# A nanobody against the surface composition regulator

The target is the surface composition regulator from Enterobacterales.

Target sequence: MGEAELMALKNFDFLARSFARMRAQGHKVDVAAITGNMTDAQRAWFCERFQRYCEQAQCAREQEKKLAAQQNSKVQGSSELEEESA

Starting nanobody, numbered sequentially like the target: QVQLVESGGGLAQAGGSLRLSCAASGRTSGIKIMAWFRQPPGKEREFVAAGIWNIGATYYADSVKGRFTISRDNAKNTVYLQMNSLKPEDTAVYYCAATDTYLITDPGAYAYWGQGTQVTVSS

Every structure and outcome here is a computed prediction, plausible but not checked by experiment.

## The target helix from Met7 to Met22

The first variant carries the binder edits Ile52Tyr/Thr105Tyr, and its predicted binding is weaker than that of the starting design, which remains the incumbent. Before the edits, Ile52 in CDR2 rests on target Phe14, and Thr105 in CDR3 on target Met7. With both tyrosines present, the model cannot place the binder reliably. A bulky ring may crowd either site, but the pair does not reveal which.

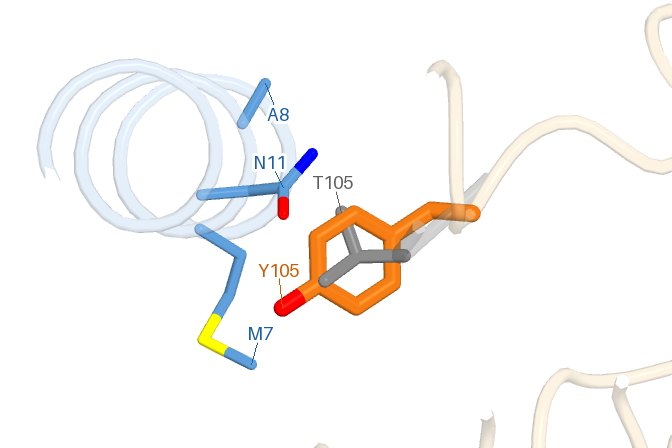
Thr105Tyr near target Met7, Ala8 and Asn11, with the old side chain gray, the new one orange and target residues blue. These views use one predicted model apiece and draw its polar contacts as dashes; the discussion ignores those that don't recur across predictions.

With Ala57Asp/Gly108Ser, predicted binding is much stronger. Ala57 in CDR2 touches only target Phe14. Aspartate keeps that contact, packs against and hydrogen-bonds to target Ser18, and forms a salt bridge with target Arg21. Binder Tyr102 also gains a backbone hydrogen bond to target Asn11. Position 108 in CDR3 makes no lasting contact as either residue, so a carboxylate well matched to its polar neighbours is the likelier cause, though it is not tested alone. This variant becomes the incumbent.

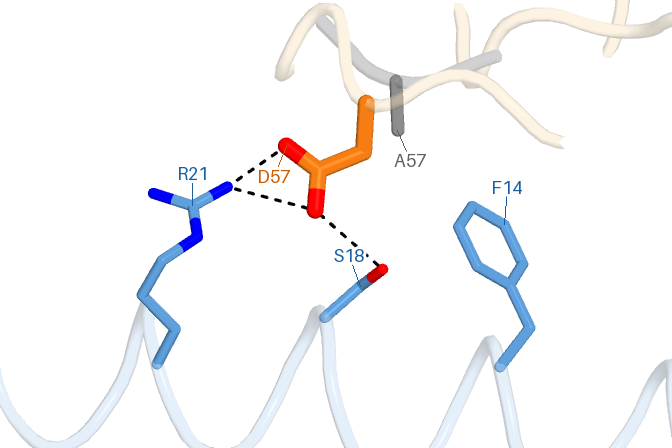
Ala57Asp beside target Phe14, Ser18 and Arg21.

## CDR3 and the target loop at Asn37

Ile55Leu/Thr101Lys/Tyr102Ile makes predicted binding much weaker. In the incumbent, Ile55 in CDR2 covers target Phe19 and Met22, while in CDR3 Thr101 meets target Asn37 and Tyr102 lies across target Leu15, Phe19 and Ile34. The variant has no dependable binding geometry. Isoleucine may be unable to span the hydrophobic patch as a ring does, although the reshaped residue 55 or the new lysine could also be responsible.

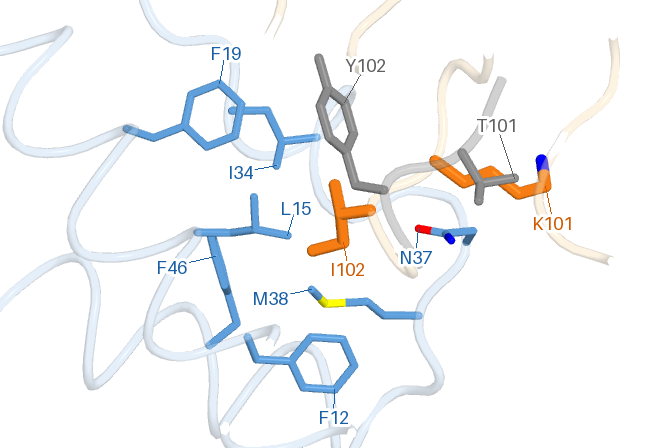
Tyr102Ile and Thr101Lys amid target residues including Leu15, Phe19, Ile34 and Asn37.

Predicted binding is also much weaker for Thr101Tyr/Thr105Ile. The binder's threonines sit against target Asn37 and Met7, respectively, and once they are replaced the complex is too uncertain to interpret. Isoleucine would seem a reasonable partner for methionine, whereas tyrosine demands far more room beside Asn37, but their effects cannot be separated.

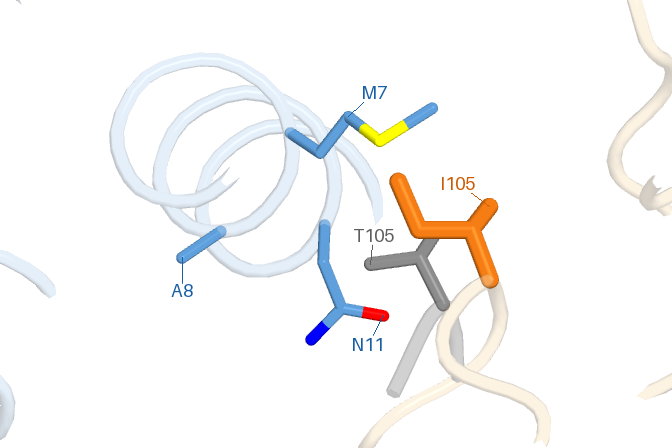
Thr105Ile near target Met7, Ala8 and Asn11.

Asp57Ala/Leu103Tyr gives much weaker predicted binding. Alanine cannot supply the hydrogen bond to target Ser18 or the salt bridge to Arg21, and tyrosine replaces a CDR3 leucine that packs against target Phe12 and Asn37. No convincing arrangement emerges. Because the starting design forms a defined interface with Ala57, the tyrosine may add a penalty of its own.

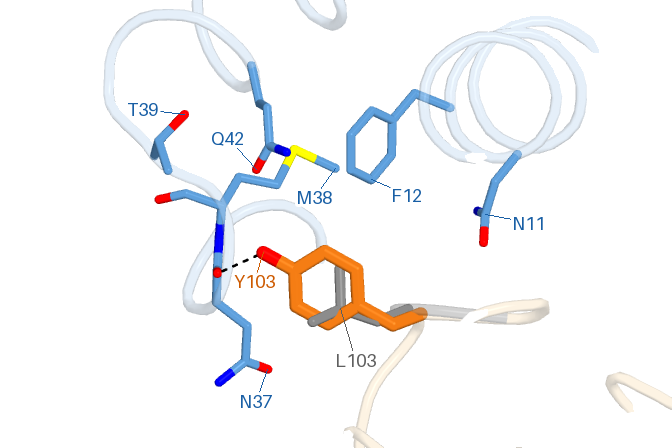
Leu103Tyr among target residues including Phe12, Asn37 and Met38.

## The surface around target Phe14 and Phe19

For Ile55Val/Tyr59Asn/Thr105His, predicted binding is much weaker. Valine shortens the side chain that reaches target Phe19 and Met22. Asparagine removes a CDR2 ring lying against target Lys10 and Phe14, and histidine puts a polar ring where threonine meets target Met7. The binder's position becomes uncertain, possibly because hydrophobic packing suffers at several places together.

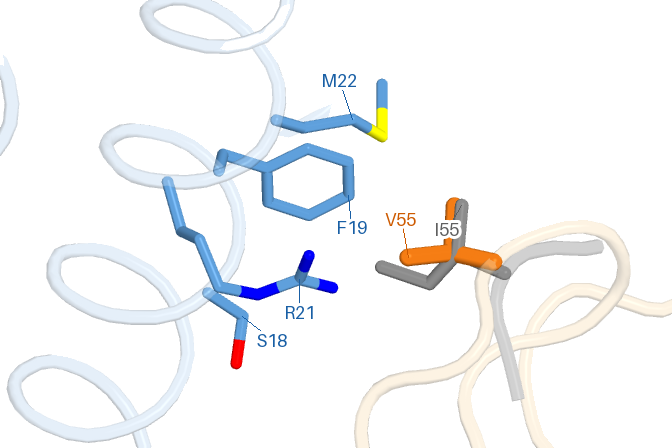
Ile55Val near target Ser18, Phe19, Arg21 and Met22.

The next variant, Asp57Leu/Thr58Val/Ile104His, is predicted to bind much more weakly. Leucine forfeits the polar bonds that Asp57 makes to target Ser18 and Arg21, while Thr58 in CDR2 only grazes target Phe14. Ile104 in CDR3 nestles against target Asn11, Phe14 and Leu15 and makes a backbone hydrogen bond to Asn11. The model cannot settle the variant on the target. Putting a nonpolar group at a polar site and a polar group at a largely nonpolar one is a plausible reason.

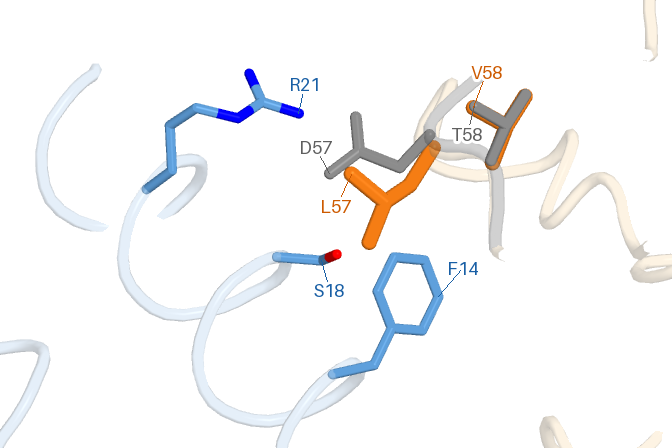
Asp57Leu and Thr58Val near target Phe14, Ser18 and Arg21, with the variant superimposed on the earlier design's pose.

Tyr59Asp/Tyr102Trp leaves predicted binding much weaker, with no trustworthy view of the new contacts. Aspartate might in principle attract target Lys10, but it gives up the ring that covers target Phe14. Tryptophan keeps position 102 aromatic, yet may be too broad for the space by target Leu15, Phe19 and Ile34.

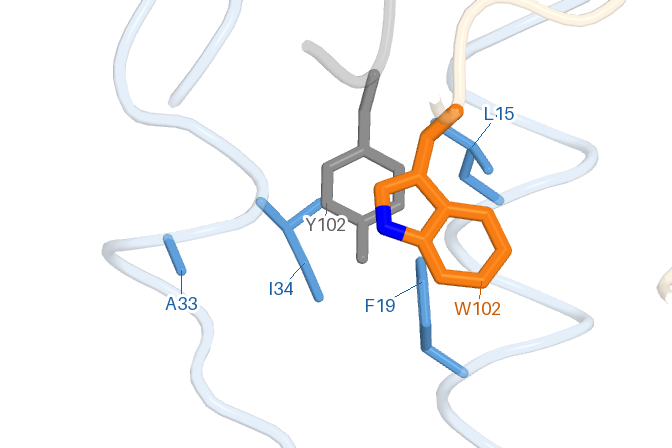
Tyr102Trp beside target Leu15, Phe19, Ala33 and Ile34.

Much weaker predicted binding follows from Ile52Gly/Asp57Gly/Tyr102Ile. The glycines remove the incumbent's Ile52 packing on target Phe14 and Phe19, along with the Asp57 bonds to target Ser18 and Arg21. They may also loosen CDR2. With the ring at 102 gone too, the binder has no well-defined seat, and no single loss can be blamed.

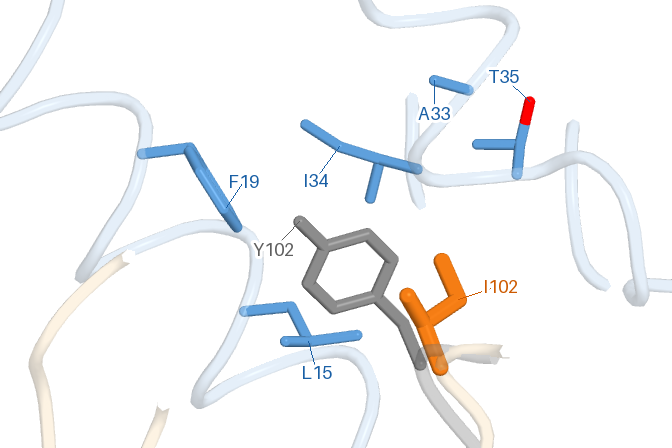
Tyr102Ile near target Leu15, Phe19, Ala33, Ile34 and Thr35, with the variant overlaid on the earlier design's pose.

## The neighbourhood of target Lys10 and Asn11

Predicted binding is weaker with Leu103Val/Thr105Leu. Here the new contacts can be read. Val103 still touches target Asn37 but no longer reaches Phe12, and Leu105 meets only target Met7, as threonine does. Target Lys10 also loses its packing with binder Tyr59 and its salt bridge with framework Asp62. The shorter side chain at 103 appears to give up surface that the longer one at 105 does not recover.

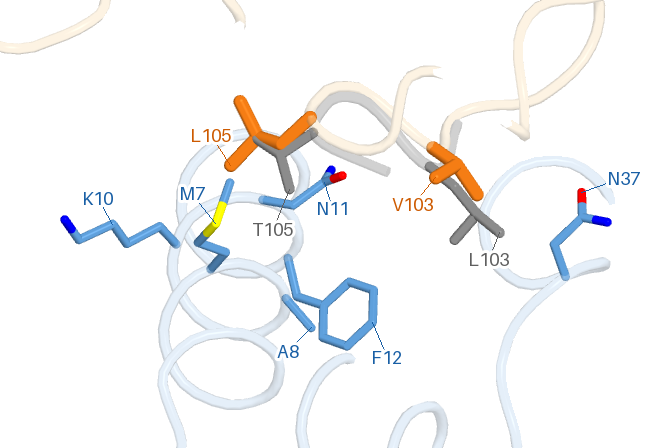
Leu103Val and Thr105Leu with target Met7, Ala8, Lys10, Asn11, Phe12 and Asn37.

Asp57Gly/Tyr59His/Ile104His is predicted to bind much more weakly than the incumbent. All the replaced residues touch target Phe14, and Asp57 also holds target Ser18 and Arg21. The variant's placement is unreliable. Histidines at 59 and 104 may be too polar to cover Phe14 well, but the missing carboxylate confounds that reading.

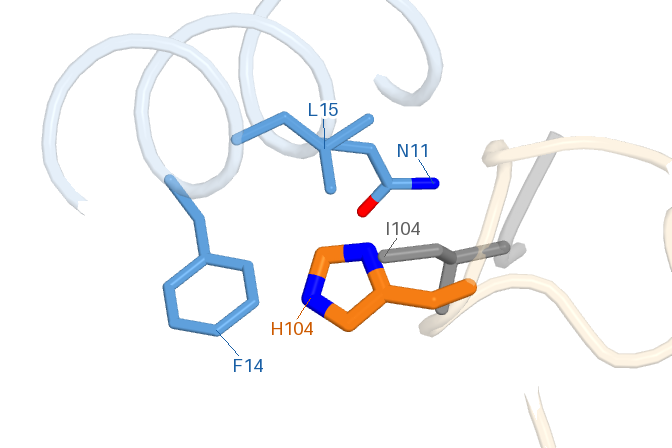
Ile104His beside target Asn11, Phe14 and Leu15.

With Tyr102Phe/Ile104Phe, predicted binding is again much weaker. Both original residues hydrogen-bond to target Asn11 through the backbone and pack against target Leu15, and the variant yields no credible complex. Position 102 loses only a hydroxyl, while 104 trades a branched chain for a wide, flat ring. Crowding at 104 is a reasonable guess, though a role for the hydroxyl cannot be excluded.

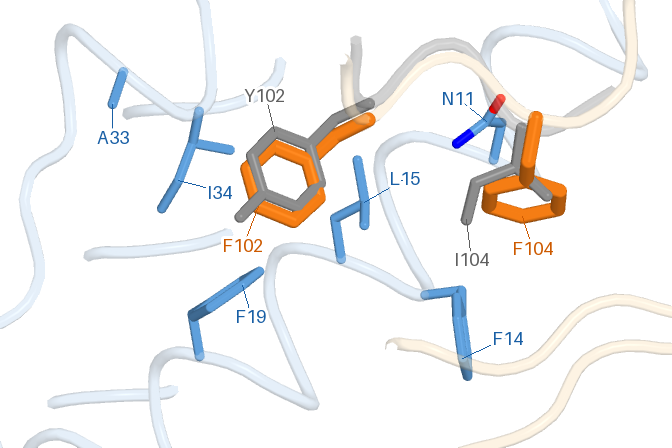
Tyr102Phe and Ile104Phe with target Asn11, Phe14, Leu15, Phe19, Ala33 and Ile34.

Ile52Tyr/Tyr59Arg likewise produces much weaker predicted binding, and the docking is left unresolved. Ile52 fits against target Phe14 and Phe19, where a tyrosine may lack room. Arginine replaces the ring that packs on target Lys10 and Phe14, and could be repelled by the lysine's positive charge.

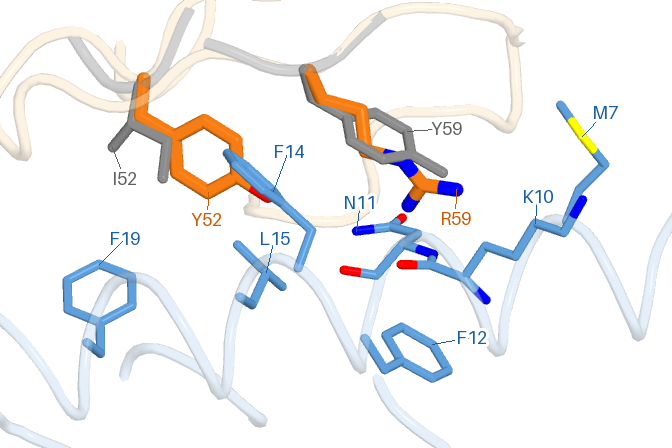
Ile52Tyr and Tyr59Arg near target residues including Lys10, Phe14 and Phe19, with the variant placed on the earlier design's pose.

For Ile55Val/Tyr59Asn/Tyr102Pro, the prediction is much weaker binding. The CDR2 edits again shrink side chains that face target Phe19, Met22 and Phe14. Proline removes the ring over target Leu15, Phe19 and Ile34, and it constrains the backbone where Tyr102 bonds to target Asn11. Any of these changes could explain why the model finds no clear fit.

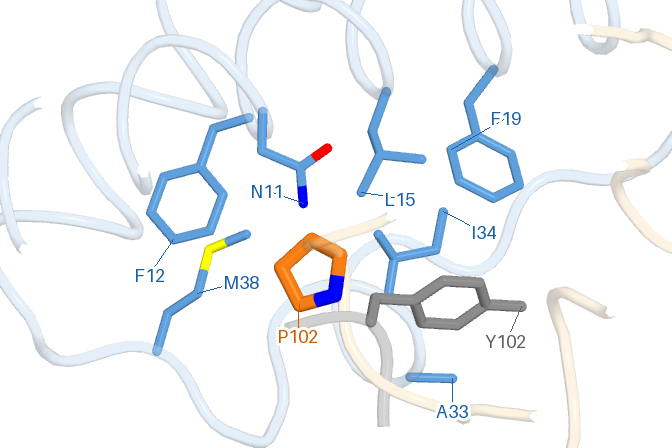
Tyr102Pro among target residues including Asn11, Leu15, Phe19 and Ile34.

With Tyr59Leu/Thr105Phe, predicted binding is stronger. Leu59 lets go of target Lys10 but stays on Phe14, suggesting that a nonpolar side chain suffices there. Phe105 extends beyond threonine's contact with target Met7 to reach Lys10 and Asn11. Its broad face may offset losses elsewhere, as binder Leu103 leaves target Phe12 and binder Ile104 leaves target Leu15. The earlier variants with tyrosine, isoleucine, histidine or leucine at 105 all carry other edits, so phenylalanine's advantage remains an inference. Both edits pass into the new incumbent.

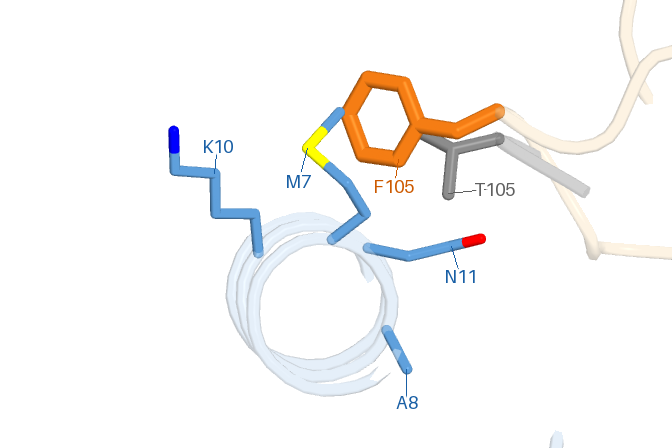
Thr105Phe beside target Met7, Ala8, Lys10 and Asn11.

## The region of target Phe12, Ile34 and Met38

Tyr102Gln/Leu103Phe makes predicted binding much weaker. Glutamine puts a flexible, polar side chain where tyrosine covers target Leu15, Phe19 and Ile34. Phenylalanine enlarges a residue that now touches only target Asn37. The model offers no firm orientation for the binder. The mismatch at 102 looks more suspect, although this pair alone cannot establish it.

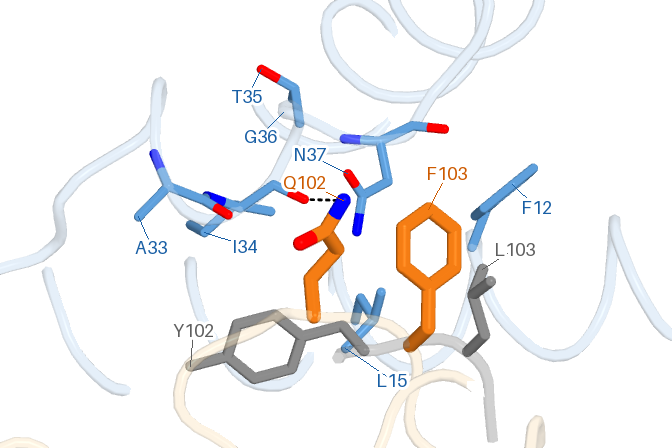
Tyr102Gln and Leu103Phe among target residues including Phe12, Leu15, Ile34 and Asn37.

Asn54Ser/Thr99Ser/Leu103Phe is predicted to bind more strongly. Position 54 in CDR2 and position 99 in CDR3 have no persistent target contact before or after. Phe103 keeps target Asn37, regains Phe12 and adds Met38, while binder Ile55 picks up target Ser18. A ring bridging these nonpolar target side chains probably helps, though the serines could act indirectly. Since Phe103 is accommodated here, the preceding variant's weakness points more clearly to Tyr102Gln. This variant takes over as the incumbent.

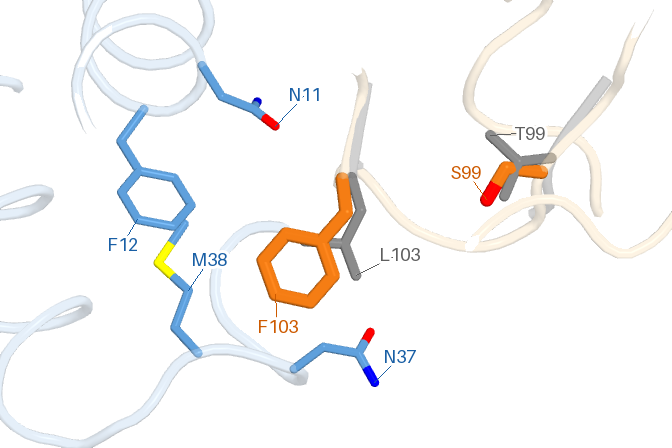
Leu103Phe and Thr99Ser, shown with target Asn11, Phe12, Asn37 and Met38.

Predicted binding is much weaker for Thr58Leu/Thr101Lys/Tyr102Thr. Leucine enlarges a residue that just brushes target Phe14, lysine brings length and charge to the contact with target Asn37, and threonine is probably too short to span target Leu15, Phe19 and Ile34. No dependable complex is predicted, and the incumbent is kept.

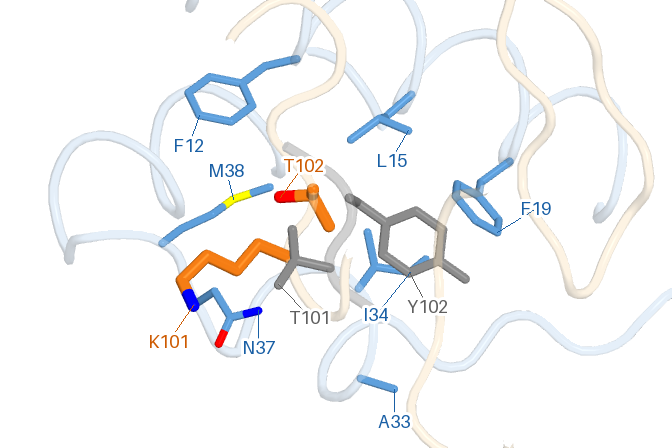
Tyr102Thr and Thr101Lys amid target residues including Leu15, Phe19, Ile34 and Asn37.

## The interface as a whole

The best design carries Asn54Ser/Ala57Asp/Tyr59Leu/Thr99Ser/Leu103Phe/Thr105Phe/Gly108Ser. Its interface is modelled with confidence, and its predicted binding is much stronger than that of the starting nanobody.

Final sequence: QVQLVESGGGLAQAGGSLRLSCAASGRTSGIKIMAWFRQPPGKEREFVAAGIWSIGDTLYADSVKGRFTISRDNAKNTVYLQMNSLKPEDTAVYYCAASDTYFIFDPSAYAYWGQGTQVTVSS

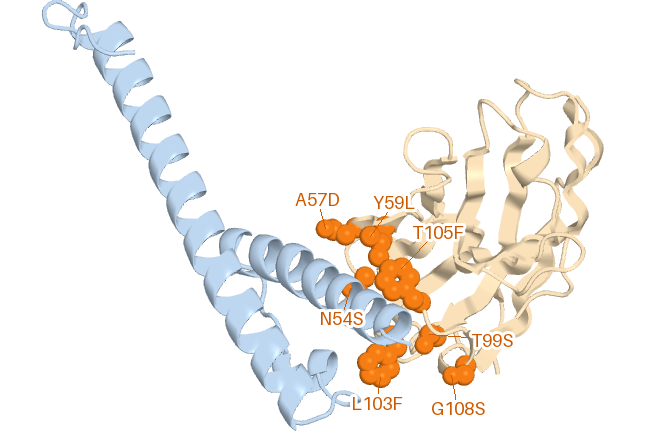
The final complex, with the target pale blue, the binder pale orange and side chains that differ from the start as orange spheres.

The predictions favor a binder that covers the target's hydrophobic helical face and meets its polar edge with a matching charge. In CDR2, that means aliphatic side chains: Ile52 on target Phe14, Leu15 and Phe19, Ile55 on target Ser18, Phe19 and Met22, and Leu59 on target Phe14. Beside them, Asp57 supplies a short acidic group for target Ser18 and Arg21.

In CDR3, the predictions favor a small Thr101 at target Asn37, Tyr102 across target Leu15, Phe19 and Ile34, and Ile104 against target Asn11 and Phe14, with backbone hydrogen bonds from 102 and 104 to Asn11. Phenylalanine suits position 103, where it reaches target Phe12, Asn37 and Met38, and position 105, where it covers target Met7, Lys10 and Asn11. The serines at 54, 99 and 108 have no demonstrated role.

The predictions disfavor variants that remove Asp57, replace Tyr102 even with another aromatic residue, put rings at 52 or 104, enlarge 101, shorten 55 or 103, or place a charged or more polar side chain at 59. Because these edits are always tested in combination, each warning is provisional. The broader pattern is that added bulk appears useful where it reaches more target surface, while the central contacts around target Phe14, Leu15 and Phe19 are best preserved.